Client: The target is a TPM domain-containing protein, with this sequence: MSIKRIARHLVQHHWRAKQIFPPAVLARIEQAIRQGEATHSGQVRFVVEGALDGAPLFRNQPARERALDVFSQLRIWDTAHNNGVLIYLLLADRDVEIVADRGIHAKVGGEGWESICRAMEAEFASGKFERGVIGGIAAVSRELSRHFPPQGPHANELPDAPLVM

My starting minibinder is: MRELTPEERAEFDRLYDEFEAKRGRLRPGVRAVYVSRSKEPDENGRIVLRVYLIDENGENREITLDELEALVA

Computed backbone of the complex, before any changes:
């Protein structure tokens, strides 16, 4: 029933995401993204949103659809080899979604990403948000390194800094 | 690795603005849509931005901006 979900999102404040992901945690997450990027030619972005509001909330938008909107809005599609990957956390639902551009999705498949998401969500259920995110970044980086190894001088096509929405 | 020309970048920005305007007006319950670069240049040697719809089976289907407009409320 979406009424309970809507109520949960309405009472969740966006500053809670900043409490769980303070600057020191975001810096370690950014470093994990940078370290992974040394092993592949793809691009990883982490985004956390505290809760939905407005039209997405009242139409009960699923976290996966929201992640696709965020993927588009942040131009994660803007990579030369279609190898951008978004790791999106909707905190009010403790729901993580991984959206991969066509290049890496074709090689990993939906089940590969789903396995990573489940491992992250298990960590979140135990209150271990930083560990879950860093573990997920490491897992995504391993998939990228298998299919998109470094190819000469590295150009950073997407920002490494996490985004709190 | 081939970078976009300034002309290609300008066209990407223009097409993306049109896509985003339509996406913001999609009917409630409408499917997931997104954009992605073409894998290969078109017949004119240009890298282009394409629009995709994800169907109920999770399969990507390329659509036109006119098709996207048909999904607008």
């Amino acid at each position: 029933m979406s009424i309970k979900r809507i109520a949960r999102h309405l009472v969740q404040h966006h500053w809670r995401a900043k409490q769980i992901f303070p600057p020191a945690v975001l810096a370690r997450i950014e470093q994990a993204i940078r370290q992974g990027e040394a092993t592949h030619s793809g691009q990883v972005r982490f985004v956390v949103e505290g809760a939905l509001d407005g039209a997405p909330l009242f139409r009960n938008q699923p976290a996966r659809e929201r992640a696709l909107d965020v993927f588009s809005q942040l131009r994660i599609w803007d990579t030369a080899h279609n190898n951008g990957v978004l790791i999106y956390l909707l905190l009010a639902d403790r729901d993580v979604e991984i959206v991969a551009d066509r290049g890496i999705h074709a090689k990993v498949g939906g089940e590969g990403w789903e396995s990573i998401c489940r491992a992250m969500e298990a960590e979140f259920a135990s209150g271990k948000f930083e560990r879950g995110v860093i573990g997920g970044i490491a897992a995504v980086s391993r998939e990228l390194s298998r299919h998109f190894p470094p190819q000469g001088p590295h150009a950073n096509e997407l920002p490494d800094a996490p985004l709190v929405m | 690795m081939r970078e976009l020309t300034p002309e290609e970048r300008a066209e990407f920005d223009r097409l993306y603005d049109e896509f985003e305007a339509k996406r913001g007006r999609l009917r409630p319950g409408v499917r997931a849509v997104y954009v992605s670069r073409s894998k290969e240049p078109d017949e004119n040697g240009r890298i282009v931005l394409r629009v995709y719809l994800i169907d109920e089976n999770g399969e990507n289907r390329e659509i036109t901006l006119d098709e996207l407009e048909a999904l607008v409320a």

Consultant: All structures and effects on binding here are computed, not measured.

Client: Tell me plainly whether K to R at binder position 39 is predicted to help or harm binding.

Consultant: Neither, really. With either positive side chain in this loop, the binder has no reliable placement on the target. The starting sequence remains the working design.

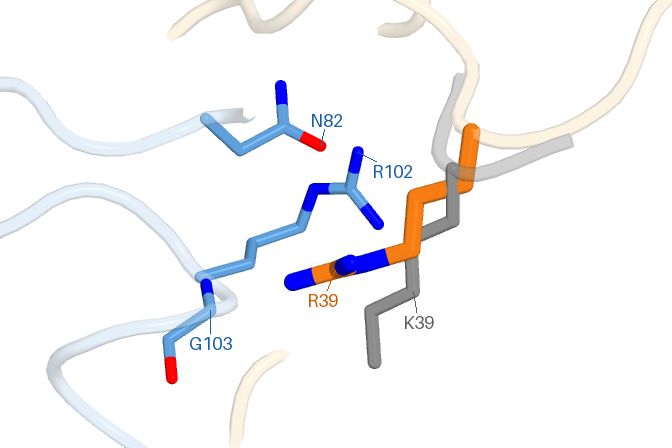
K to R at position 39 near target N82, R102 and G103, with the old side chain gray, the new one orange and target residues blue. In every panel, a dashed line is a polar contact in that particular model; the description keeps to bonds found in a majority of the models.

Client: What would you anticipate from M to Q at position 1 together with A to M at position 32?

Consultant: A large predicted improvement. The binder now settles into place, with loop residue Q1 against target H81 and loop residue M32 against target R64, E65 and L68. Methionine reaches surface that alanine may miss, though the credit cannot be divided. Both changes are kept.

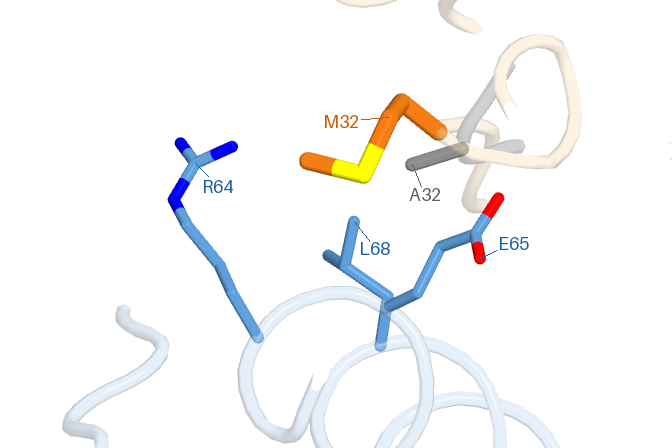
A to M at position 32, with target R64, E65 and L68.

Client: My colleague expects R to T at position 37 to bind more poorly than the working design. Is that true?

Consultant: Yes, far more poorly in the prediction. R37, in the first strand, makes a salt bridge with target D78, lies against D78 and T79, and hydrogen-bonds to N82 through backbone. Short, neutral threonine cannot supply that bridge, and the binding arrangement becomes uncertain.

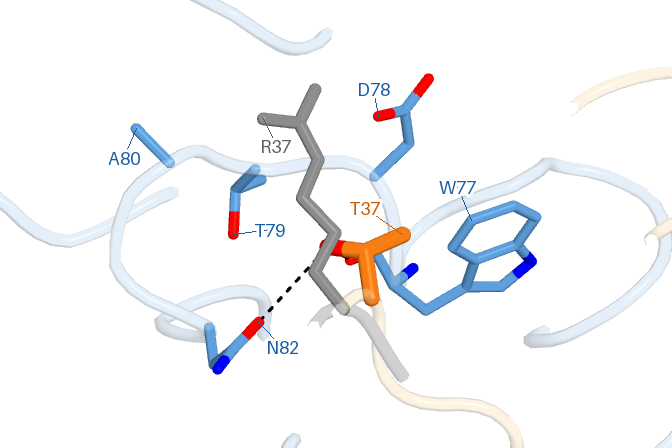
R to T at position 37, with target W77, D78, T79, A80 and N82.

Client: Does K to M at position 39 help or harm?

Consultant: It helps greatly in the model, and we keep it. Lysine only grazes target N82, while methionine lightly touches N82, R102 and G103. Such faint contacts hardly explain the gain, though removing a positive charge near R102 may contribute.

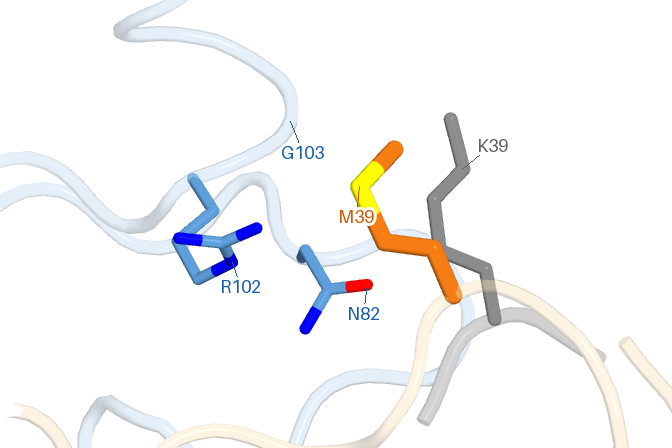
K to M at position 39, with target N82, R102 and G103.

Client: What do you expect from R to I at position 37?

Consultant: A steep predicted decline. Isoleucine offers no charge for target D78, and no dependable complex emerges.

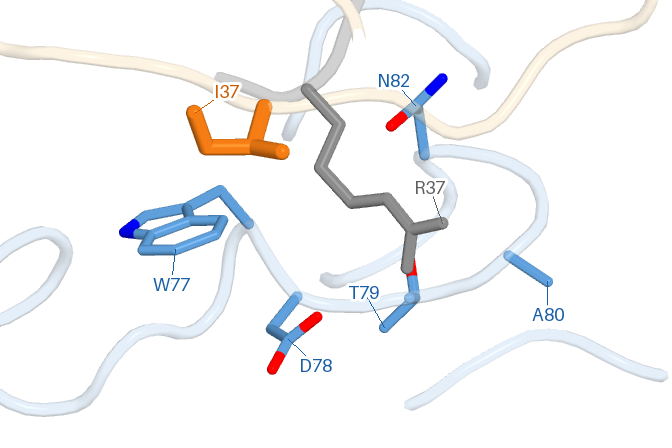
R to I at position 37, with target W77, D78, T79, A80 and N82.

Client: Is my colleague right that L to W at position 49 weakens binding?

Consultant: Yes, predicted binding is far weaker. L49, in the second strand, rests against target W77. Tryptophan leaves the binder without a settled position, perhaps because it is too bulky there.

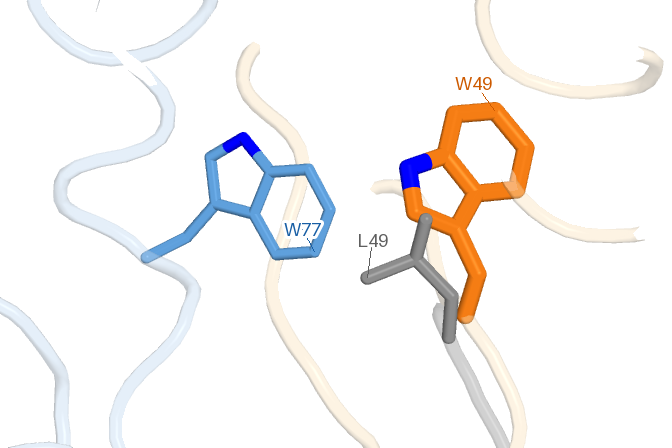
L to W at position 49, with target W77.

Client: Is V to D at position 35 helpful or harmful?

Consultant: Very harmful, the model says. V35, in the first strand, also lies against target W77. Aspartate puts a charge into that nonpolar contact and suits strands poorly, and either could explain why the docking becomes unreliable.

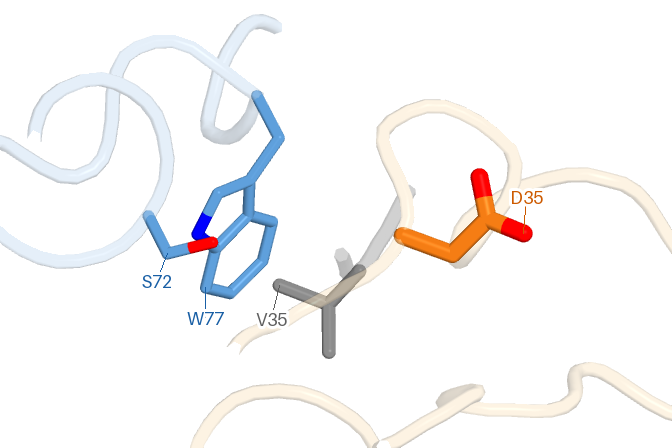
V to D at position 35, with target S72 and W77.

Client: What outcome would you anticipate for R to M at position 37?

Consultant: A large predicted decline, with no convincing placement. Methionine is long and flexible, yet fails like threonine and isoleucine. That points to arginine's charged tip, paired with target D78, as the missing feature.

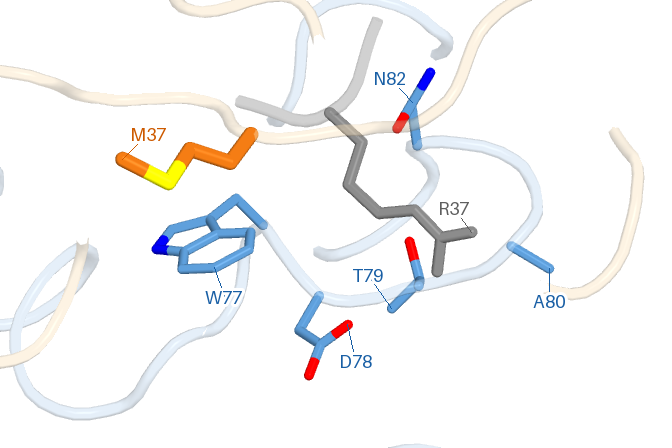
R to M at position 37, with target W77, D78, T79, A80 and N82.

Client: My colleague thinks F to L at position 12 binds more poorly. Do you agree?

Consultant: No, it is predicted to bind more strongly, and we carry it forward. In the first helix, F12 presses on target W77, whereas leucine just brushes W77 and D78. Elsewhere, binder Q1 gains contact with target H81, and binder R31 replaces P28 against target R59. The smaller residue may let the binder reseat, but the contacts give no clear explanation.

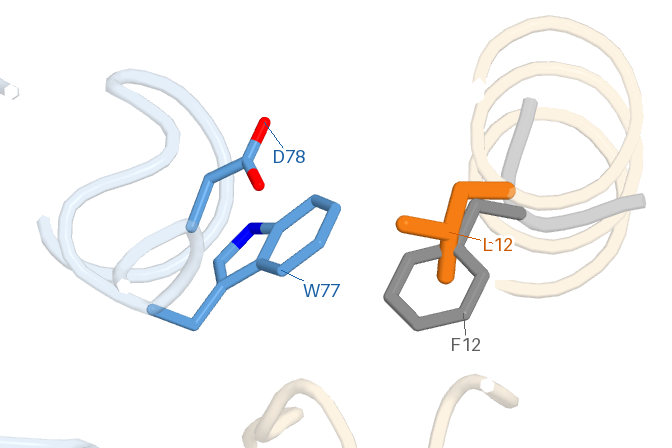
F to L at position 12, with target W77 and D78.

Client: Do L to Y at position 49 and I to M at position 54 together help or harm?

Consultant: They harm predicted binding badly. Tyrosine loses leucine's contact with target W77, while M54, in the same strand, still meets target L68 as isoleucine does. Binder E20 also loses its hydrogen bond to target Q73. The tryptophan result makes me suspect position 49, but neither change is isolated.

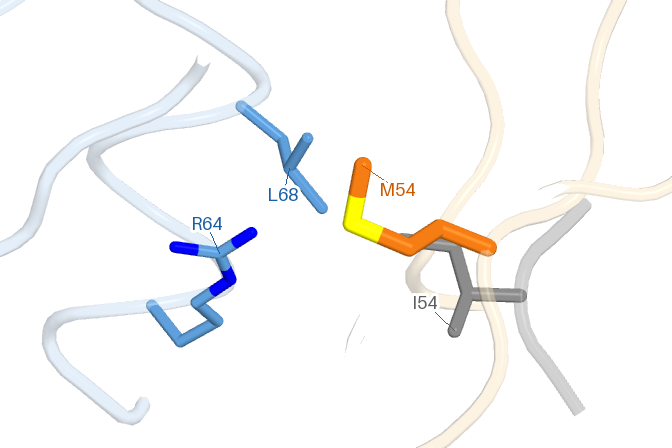
I to M at position 54, with target R64 and L68.

Client: What would you expect of R to M at position 31?

Consultant: A predicted decline. Loop residue R31 lies against target R59 and E65, despite sharing R59's charge. Methionine removes that repulsion but scarcely reaches E65, and binder V35 loses its backbone hydrogen bond to target S72. Arginine's contacts seem to outweigh the repulsion.

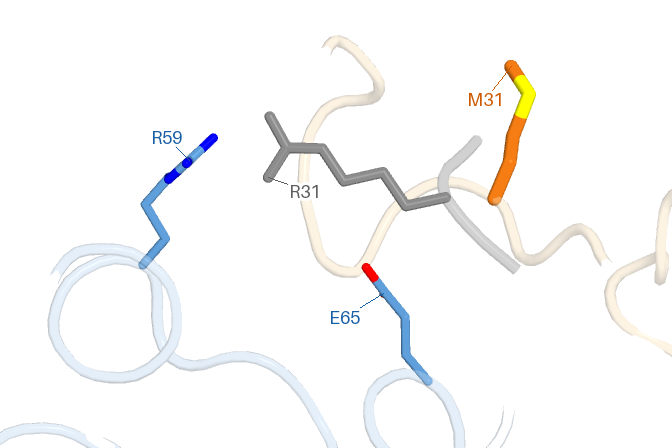
R to M at position 31, with target R59 and E65.

Client: Would my colleague be right to expect weaker binding from Y to V at position 16 with Y to W at position 34?

Consultant: Yes, much weaker in the model. Y16, in the first helix, touches target S72 and W77 and hydrogen-bonds to the backbone of S72 and Q73. Valine keeps only the W77 contact. In the first strand, tryptophan retains Y34's contacts with target L68 and F71 but loses R102, hydrogen bond included. Either loss could matter.

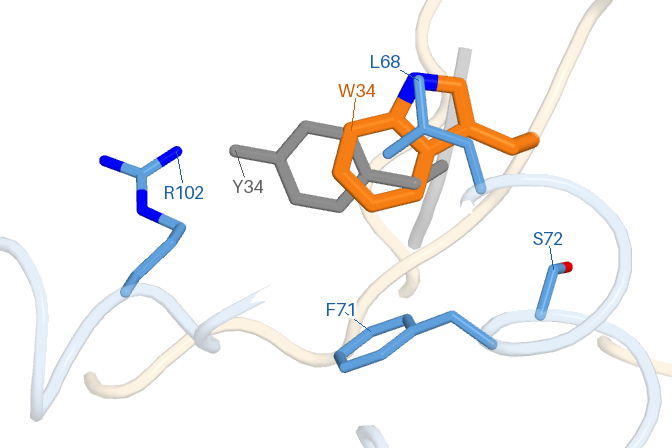
Y to W at position 34, with target L68, F71, S72 and R102.

Client: Tell me plainly how L to D at position 12 fares.

Consultant: It harms predicted binding. Aspartate still grazes target W77 but no longer D78, and binder Y16 and Y34 lose hydrogen bonds to target S72 and R102. A negative charge probably sits poorly near W77 and acidic D78.

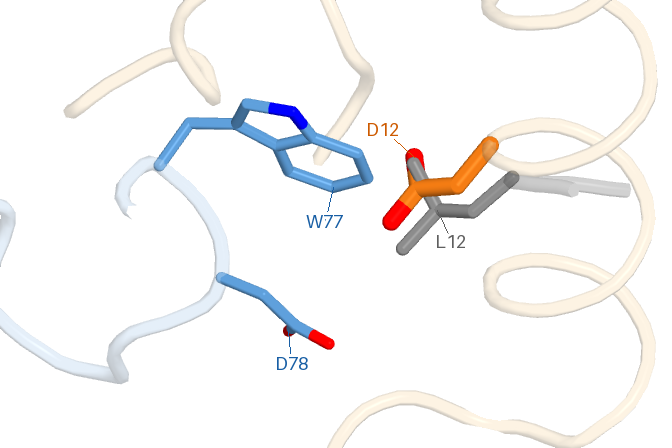
L to D at position 12, with target W77 and D78.

Client: What do you anticipate from Q to K at position 1?

Consultant: Essentially no difference in predicted binding. Glutamine touches target A80 and H81, and lysine keeps only H81, so this terminus seems tolerant. Q1 stays.

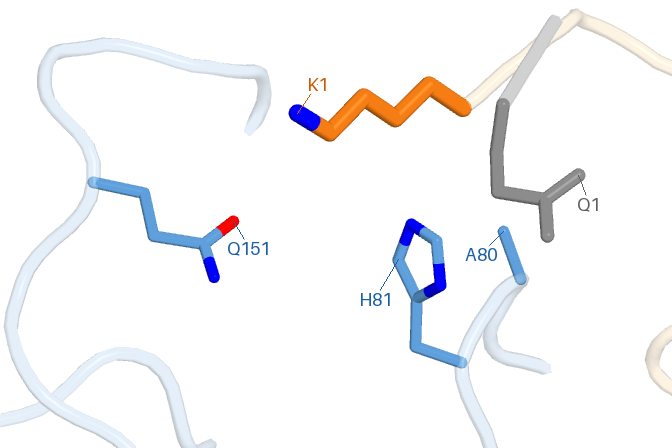
Q to K at position 1, with target A80, H81 and Q151.

Client: My colleague suspects R to K at position 9 binds more poorly. Your opinion?

Consultant: No, predicted binding is comparable. R9, in the first helix, forms a salt bridge with target D78 but sits near positive R75. Lysine makes no lasting contact, so lost attraction and lost repulsion may cancel. R9 stays.

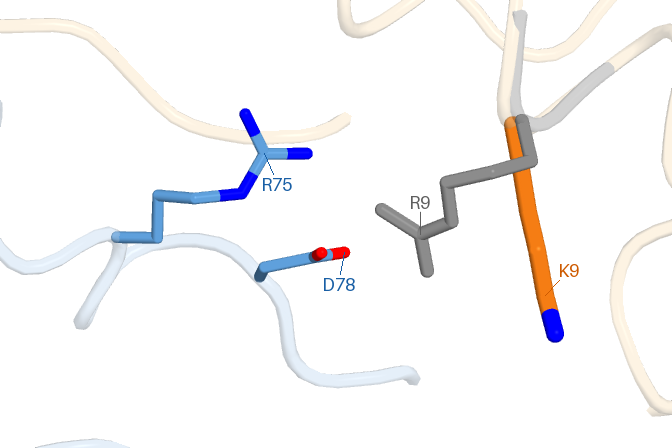
R to K at position 9, with target R75 and D78.

Client: Does L to R at position 49 help or harm?

Consultant: It does severe harm in the prediction, leaving no trustworthy complex. A long, charged residue apparently cannot replace leucine's compact, nonpolar fit against target W77.

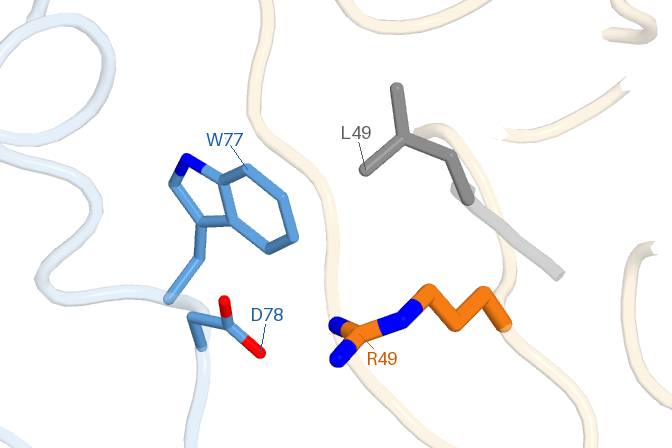
L to R at position 49, with the variant laid onto the earlier design's pose beside target W77 and D78.

Client: What would you expect from Y to F at position 16?

Consultant: About the same predicted binding. Phenylalanine gives up the hydrogen bonds to the target backbone but still touches S72 and W77, and adds R75. The hydroxyl therefore looks dispensable. Y16 stays.

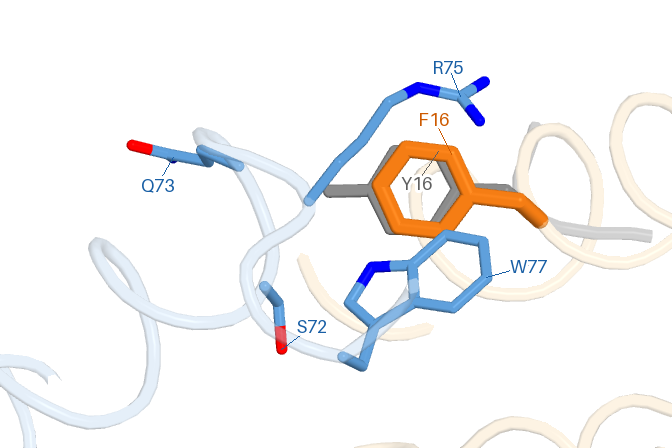
Y to F at position 16, with target S72, Q73, R75 and W77.

Client: Which design is best overall?

Consultant: The working design, with Q1, L12, M32 and M39. It has a confidently modelled interface and far better predicted binding than the start: QRELTPEERAELDRLYDEFEAKRGRLRPGVRMVYVSRSMEPDENGRIVLRVYLIDENGENREITLDELEALVA

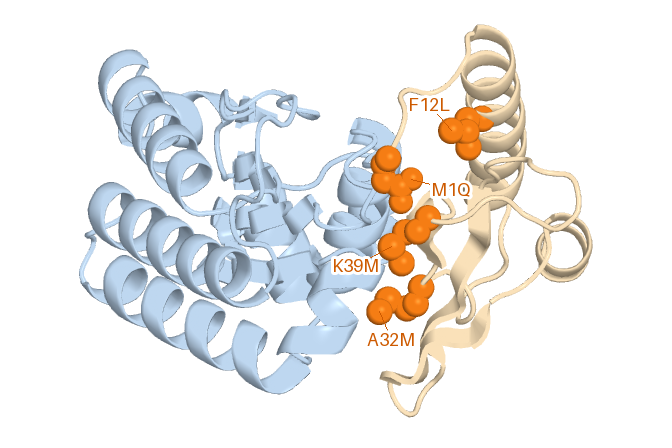
The whole final complex, with the target pale blue, the binder pale orange and side chains that differ from the start as orange spheres.

Client: So what does this target want from a binder?

Consultant: The predictions favor binder R37 paired with target D78, and compact, nonpolar V35 and L49 against target W77, joined by Y or F at position 16. Binder M32, Y34 and I54 cover target L68, with Y34 also bonding to R102, although their individual contributions are untested. Leucine is favored at position 12, arginine at 31 and methionine at 39, while positions 1 and 9 accept lysine.

The predictions argue against neutral replacements for R37, bulky residues at 49, and charge at 12, 35 or 49, all beside target W77.